Client: The target is a PRC domain containing protein from Streptomyces.

Target sequence: MAYDIWTYGERAAHAALLDLTGYRVEATDGFAGTVDKHEPTAGRAHVVVDTAPWIPGRRVIVPAGVVTSVDPDGERLDIGCSKQQIEDAPQFEPGPDRDQDDEEPHRMGLVDYYLAFFR

Starting nanobody, numbered sequentially along the chain: DVQLVESGGGLVQAGGSLRLSCAASGFTFSDYFMYWGRQAPGKGREWVSGINPDGVLIAYASSVKGRFTISRDNAKNTLYLQMNNLKPEDTALYYCARLDYYFSGGQFLRKKHWGQGTQVTVSS

Predicted complex (target, then binder):
């Protein structure tokens, strides 16, 4: 079943109902950071991951579509990419006070990137 | 040699539907992210929709979301675009593309291979 990159897939669908702030983010090969912000709305869903202390001062937008599972009891979020893929991901920041409707142009760099690598 | 051949275009009235196909050859289709783009007369190319190698993860431009559906059949080496509720502004040459990603010298680089395109014309 195909799903939009800005929507949680079936295995992680209940993440849209949770406050993921502070959750531990686990890449395929280890700890990748902590959720700083969560946008749960289908069609624009993503988390902002603070990668400290692993990559100090860096925040990475991870689309909901690459989240593979969520464990609310353990406060853990699993993503379907490696730490290297997180490190290499295109960087951008949402505009101040602009809502998600204005994010589409800068999201295109992330879309191509994650669609190319996520299997 | 990479070959991408689009088909299924035509003339349709507003509100109508068309299904585009892209037959791929010369590479292992199932290894690649694929996308549809379009180019309206006098305008630059516009990204329309993309789909990852497994066909599980997709994305749409906001202008077509809810009306267009991308899919692929990896056994048939074919990419599809189902277009519903067509509007005159959807009139364009539609092409499929294979996108290659690689890193070189610390840079994220992309190379695109395109088909020749198939014309979609939506009359009011």
């Amino acid at each position: 079943m195909a799903y939009d990159i800005w929507t949680y897939g079936e295995r992680a669908a209940h993440a849209a109902l949770l406050d993921l702030t502070g959750y531990r983010v686990e890449a395929t090969d280890g700890f990748a950071g902590t959720v700083d912000k969560h946008e749960p709305t289908a069609g624009r869903a993503h988390v902002v991951v603070d990668t400290a202390p692993w990559i100090p001062g860096r925040r990475v937008i991870v689309p909901a579509g690459v989240v593979t599972s969520v464990d609310p009891d353990g406060e853990r979020l699993d993503i379907g990419c490696s730490k290297q893929q997180i490190e290499d991901a295109p960087q951008f920041e949402p505009g101040p006070d602009r809502d998600q409707d204005d994010e589409e142009p800068h999201r295109m760099g992330l879309v191509d990137y994650y669609l190319a690598f996520f299997r | 040699d990479v070959q991408l051949v689009e088909s299924g275009g035509g003339l349709v009235q507003a509100g109508g539907s068309l299904r585009l196909s892209c037959a791929a050859s010369g590479f292992t289709f199932s290894d690649y992210f694929m996308y549809w783009g379009r180019q309206a007369p006098g305008k630059g190319r516009e990204w329309v929709s993309g789909i990852n190698p497994d066909g599980v993860l997709i994305a749409y431009a906001s202008s077509v979301k809810g009306r267009f559906t991308i899919s692929r059949d990896n056994a048939k080496n074919t990419l599809y675009l189902q277009m519903n509720n067509l509007k005159p502004e959807d009139t364009a040459l539609y092409y499929c593309a294979r996108l290659d990603y690689y890193f070189s010298g610390g840079q994220f680089l992309r190379k695109k291979h395109w088909g020749q395109g198939t014309q979609v014309t939506v009359s009011s």

Consultant: The structures are models, and every effect on binding is predicted rather than measured.

Client: What does N52K+I58R do to the nanobody?

Consultant: Both swaps are in CDR2. N52 rests against target L115 and hydrogen bonds to the backbone of target F118. I58 touches target A2 and Y3 and pairs its backbone with those of Y3 and I5. The modelled interaction gets much weaker, with no reliable pose. Two long, positive side chains may fit poorly here, but their effects can't be separated. The start remains the parent sequence.

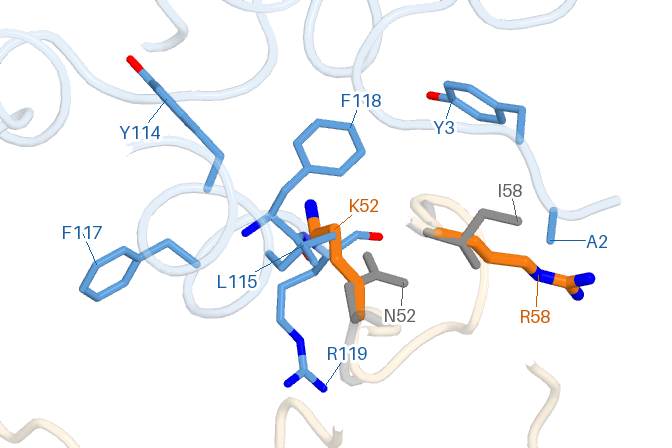
N52K+I58R is laid onto the parent pose, with old side chains gray, new ones orange, and target residues, including Y3, L115 and F118, blue. These views use one predicted model apiece and draw its polar contacts as dashes; some don't hold up in repeat predictions, and the text doesn't count them.

Client: How about I51D+F108G?

Consultant: I51 in CDR2 only grazes target L115, while F108 in CDR3 lies against target Y113. The pair is expected to reduce affinity and is dropped. The binder's placement becomes uncertain. Glycine removes an aromatic surface, and aspartate may unsettle CDR2 by putting charge in a hydrophobic position.

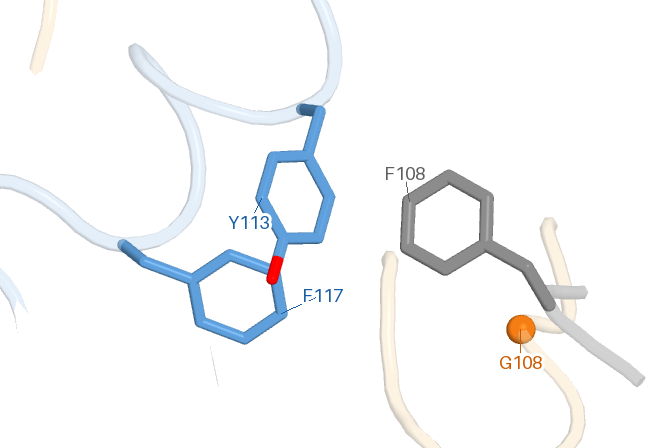
F108G is shown with target Y113 and F117.

Client: And F33R+F103Y?

Consultant: F33 in CDR1 covers L115 and A116 on a target helix, and F103 in CDR3 touches target D88. This design is far inferior by the score, so the parent sequence stands. No dependable pose emerges. Arginine facing a nonpolar patch is a plausible cause, though the tyrosine could contribute.

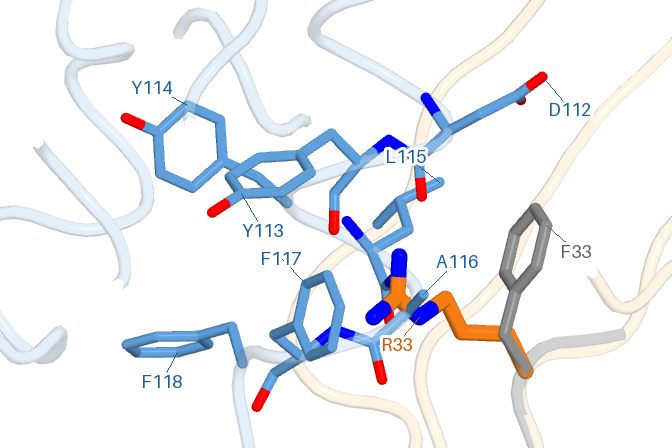
F33R is laid onto the parent pose beside target D112 through F118.

Client: What happens with D54E?

Consultant: D54 in CDR2 forms a salt bridge with target R119. Predicted affinity is essentially unchanged, and the parent sequence keeps aspartate. Glutamate makes the same bridge, suggesting that the flexible arginine accommodates either length of acid.

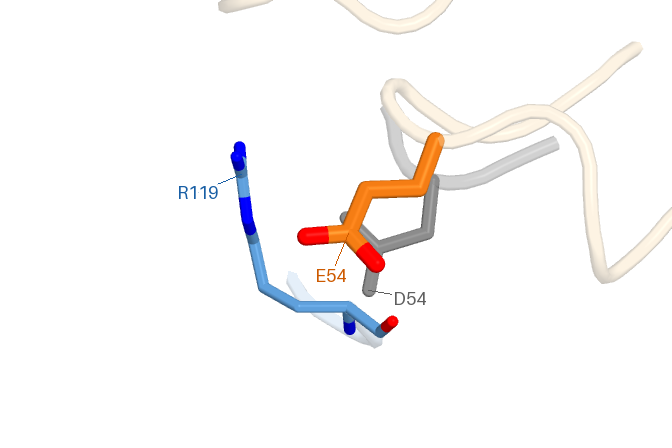
D54E is shown with target R119.

Client: What about I58T?

Consultant: Binder I58 lies along the target's N-terminal segment, touching A2 and Y3. The swap is expected to hurt and isn't kept. There is no trustworthy pose to read contacts from. Threonine is branched like isoleucine but smaller and polar, so the backbone pairing may need hydrophobic support.

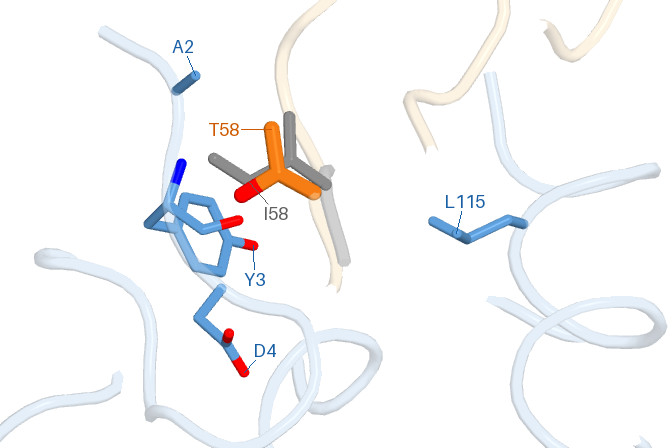
I58T appears with target A2, Y3, D4 and L115.

Client: How does D31G+L99N fare?

Consultant: D31 in CDR1 hydrogen bonds through its backbone to target R119, and L99 in CDR3 touches target D112. The combination is computed to be unfavorable and is set aside. The pose is unresolved. Glycine might loosen CDR1, or asparagine might give up useful nonpolar packing.

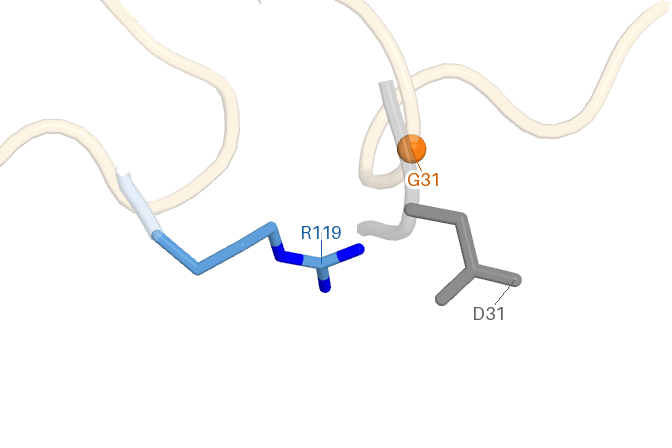
D31G is shown beside target R119.

Client: What does V56I do?

Consultant: V56 in CDR2 leans on target Y3, and their backbones share a hydrogen bond. This swap is expected to enhance affinity, and it enters the parent sequence. Isoleucine keeps both interactions, so the contacts alone don't explain the gain. Its extra carbon may fit the tyrosine more snugly.

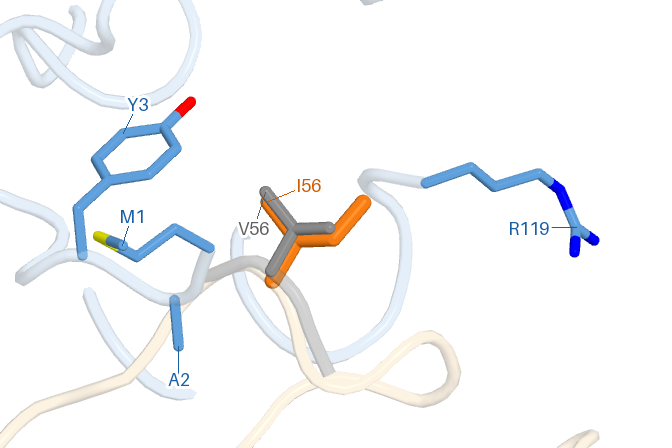
V56I appears with target M1, A2, Y3 and R119.

Client: And L109Y?

Consultant: L109 in CDR3 has no lasting contact with the target. The modelled interaction gets stronger, so the parent sequence now carries V56I+L109Y. The tyrosine reaches E104 and P105 in a target loop. Binder Y35 and Y95 gain hydrogen bonds to target D99, which binder R45 also touches, while binder W47 leaves target M108. The ring probably helps engage this acidic loop, with some benefit coming from the wider rearrangement.

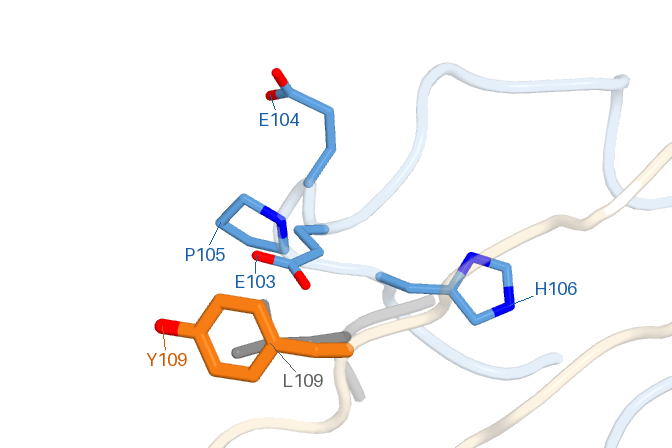
L109Y is shown near target E103 through H106, with the old binder laid onto the new pose.

Client: What about N52Q?

Consultant: Binder N52 touches target L115 and bonds to the backbone of target F118. Glutamine is expected to reduce affinity sharply, so asparagine stays. The model finds no convincing placement. The amide is retained but sits one carbon farther out, which suggests little room for extra length. That also fits the design containing N52K.

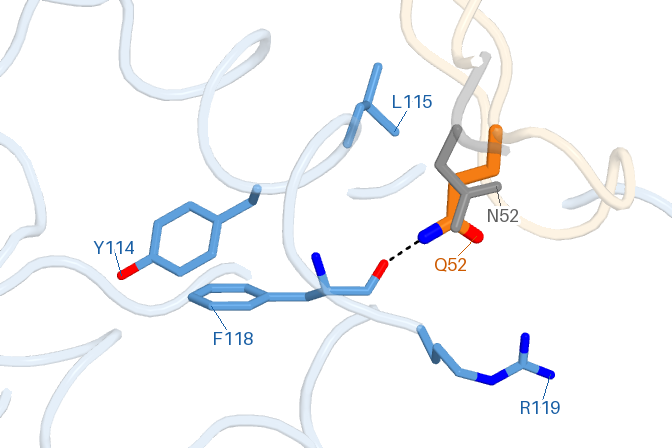
N52Q appears with target Y114, L115, F118 and R119.

Client: How does I58W compare with the parent sequence?

Consultant: It replaces the isoleucine against target A2 and Y3. It is far inferior by the score and is discarded. Without a reliable pose, I can only infer that the large ring crowds the backbone pairing. Taken with threonine, it suggests that both shape and hydrophobicity matter here.

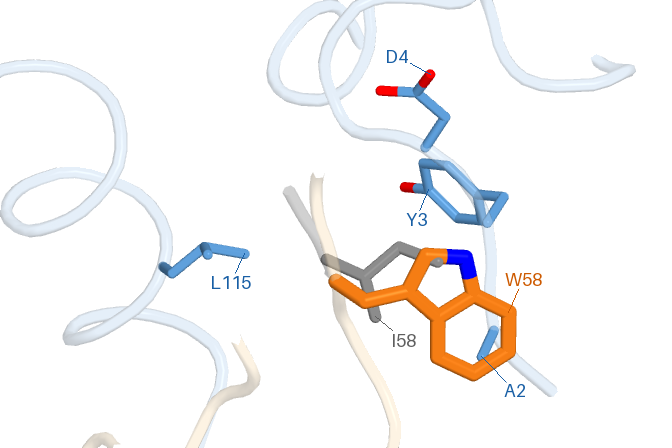
I58W is shown with target A2, Y3, D4 and L115.

Client: What happens with Y101F?

Consultant: Y101 in CDR3 contacts target H106, M108 and A116 and hydrogen bonds to target D112. The modelled interaction gets weaker, and tyrosine is retained. Phenylalanine lies against target D112, Y113, A116 and F117 without that bond, and binder Y35, R45 and Y95 lose their links to target D99. In this parent sequence, the hydroxyl may orient the ring in a way that supports the loop contacts.

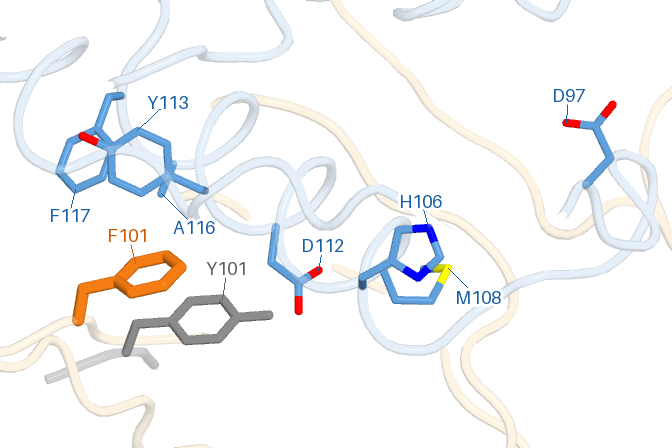
Y101F appears among target residues including H106, M108, D112 and A116.

Client: And K112N on the binder?

Consultant: K112 in CDR3 forms a salt bridge with target D99 and hydrogen bonds to the backbone of target Q100, while its own backbone bonds to target D102. The swap is computed to be unfavorable and isn't adopted. Asparagine makes no persistent target contact, and the links from binder Y35, R45 and Y95 to D99 disappear, although binder S62 gains bonds to target E104. A long, positive side chain seems to help hold the acidic loop.

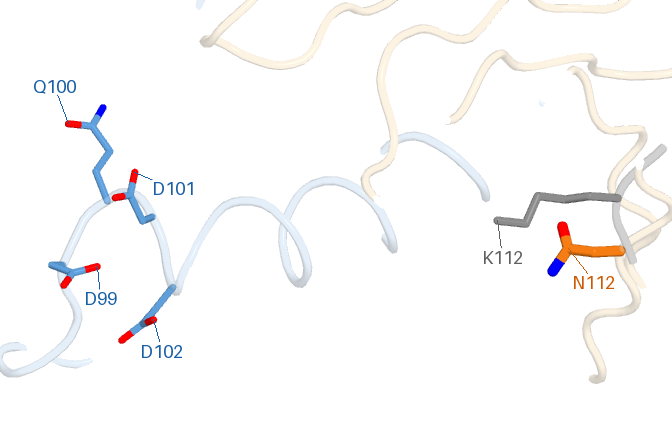
K112N is shown with target D99 through D102.

Client: What about K112H?

Consultant: This replaces the same lysine beside target D99, Q100 and D102. It is also expected to hurt, so lysine stays. Histidine fails to engage the target steadily, and the same neighboring links to D99 go. Being shorter and mostly neutral, it probably supplies neither the reach nor the charge.

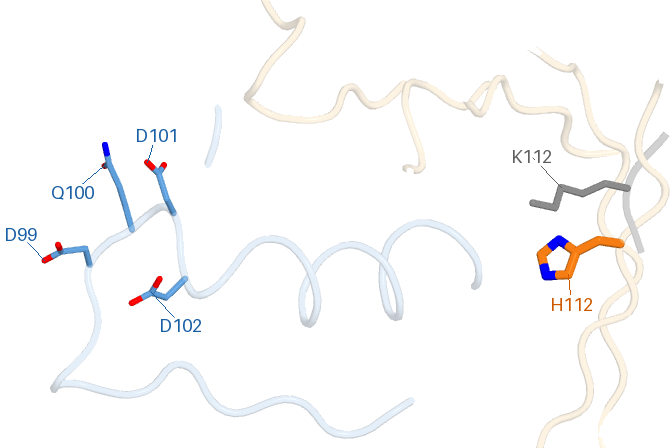
K112H is shown with target D99 through D102.

Client: How does P53Q do?

Consultant: P53 in CDR2 sits against target R119. The modelled interaction gets much weaker, and the parent sequence keeps proline. Glutamine still touches R119 and adds a hydrogen bond to the backbone of target A116. However, binder D54 loses its salt bridge to R119, and binder Y35 its bond to target D99. Proline's rigidity may shape CDR2 in a way that an extra hydrogen bond can't replace.

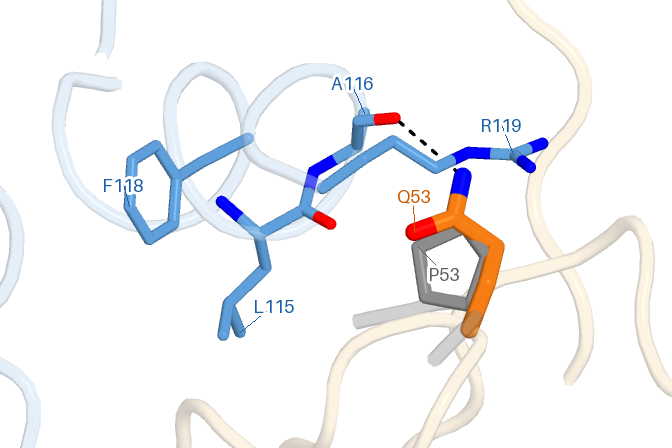
P53Q appears with target L115, A116, F118 and R119.

Client: What about F33V+Y109F?

Consultant: Binder F33 covers target L115 and A116, and binder Y109 touches target E104 and P105. This design is superior by the score and becomes the parent sequence. V33 keeps the same helix partners, while F109 now meets target H106 and R107. Binder F108 pairs its backbone with target M108, binder Y102 reaches target P105, and binder Y35 trades target D99 for D112. Binder R45 and Y95 also lose their links to D99. A smaller residue at the helix and a less polar ring at the loop may let CDR3 settle differently, but neither swap can be credited alone.

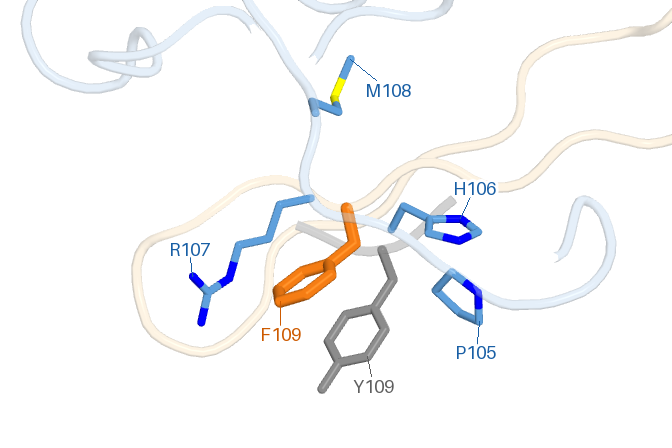
Y109F is shown near target P105 through M108, with the old binder laid onto the new pose.

Client: And I58V+Y102W?

Consultant: Binder I58 touches target A2 and Y3, and Y102 in CDR3 rests on target P105. The pair is computed to be strongly unfavorable and is dropped. Valine keeps the backbone pairing and Y3 but loses A2, and tryptophan finds no stable partner. The pose shifts, breaking the backbone bond between binder F108 and target M108. Reduced packing at 58, added bulk at 102, or both could be responsible.

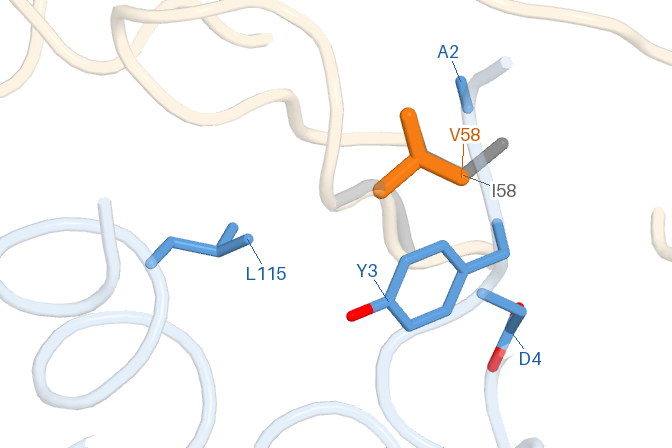
I58V appears with target A2, Y3, D4 and L115.

Client: What does Y101L+Y102L do?

Consultant: Binder Y101 now contacts target M108, A116 and F117, and binder Y102 touches target P105. The swaps are expected to reduce affinity, so both tyrosines stay. L101 touches target D112 and A116, while L102 has no regular contact. Leucines may lack the reach and flat faces of the rings, though the two effects aren't separated.

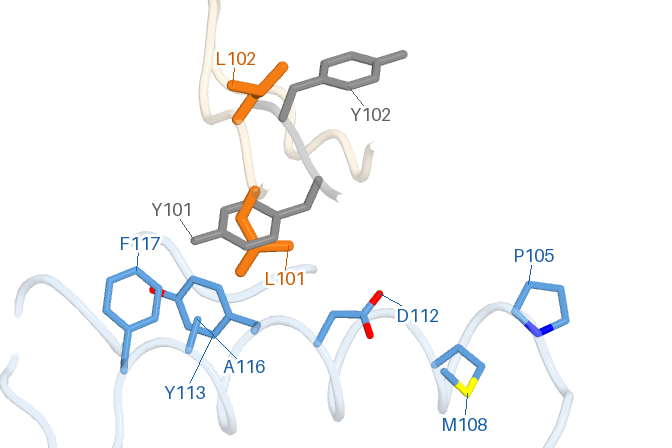
Y101L+Y102L is shown with target residues including P105, M108, A116 and F117.

Client: Which design comes out best overall?

Consultant: The one carrying F33V+V56I+L109F relative to the start. It is far superior to the start by the score, and its interface is predicted with moderate confidence.

Its sequence is: DVQLVESGGGLVQAGGSLRLSCAASGFTFSDYVMYWGRQAPGKGREWVSGINPDGILIAYASSVKGRFTISRDNAKNTLYLQMNNLKPEDTALYYCARLDYYFSGGQFFRKKHWGQGTQVTVSS

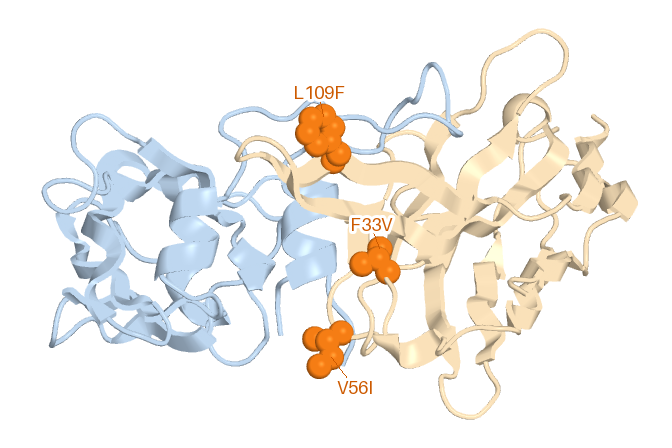
The whole final complex has the target in pale blue and the binder in pale orange, with side chains that differ from the start as orange spheres.

Client: What does this target want from a binder?

Consultant: The predictions favor a CDR2 that pairs its backbone with target Y3 and I5, supported by isoleucines at binder 56 and 58, with L57 reaching across to target L115 and F118. Nearby, they favor a short asparagine at binder 52 and proline at 53, while either acid at 54 suits target R119. A nonpolar residue at binder 33 covers target L115 and A116.

In CDR3, they favor aromatic side chains: Y101 and F108 against the target's helix and M108, and Y102 and F109 along target P105 to R107. Long, positive side chains at binder 110 and 112 meet target D99, with R110 also bridging to target D112.

The predictions argue against lengthening binder 52, putting glutamine at 53, making 58 polar or bulky, removing the hydroxyl at 101, or using a short, neutral residue at 112. The cases against arginine at 33, glycine at 108 and replacing Y102 are less certain, because those swaps appear only alongside others.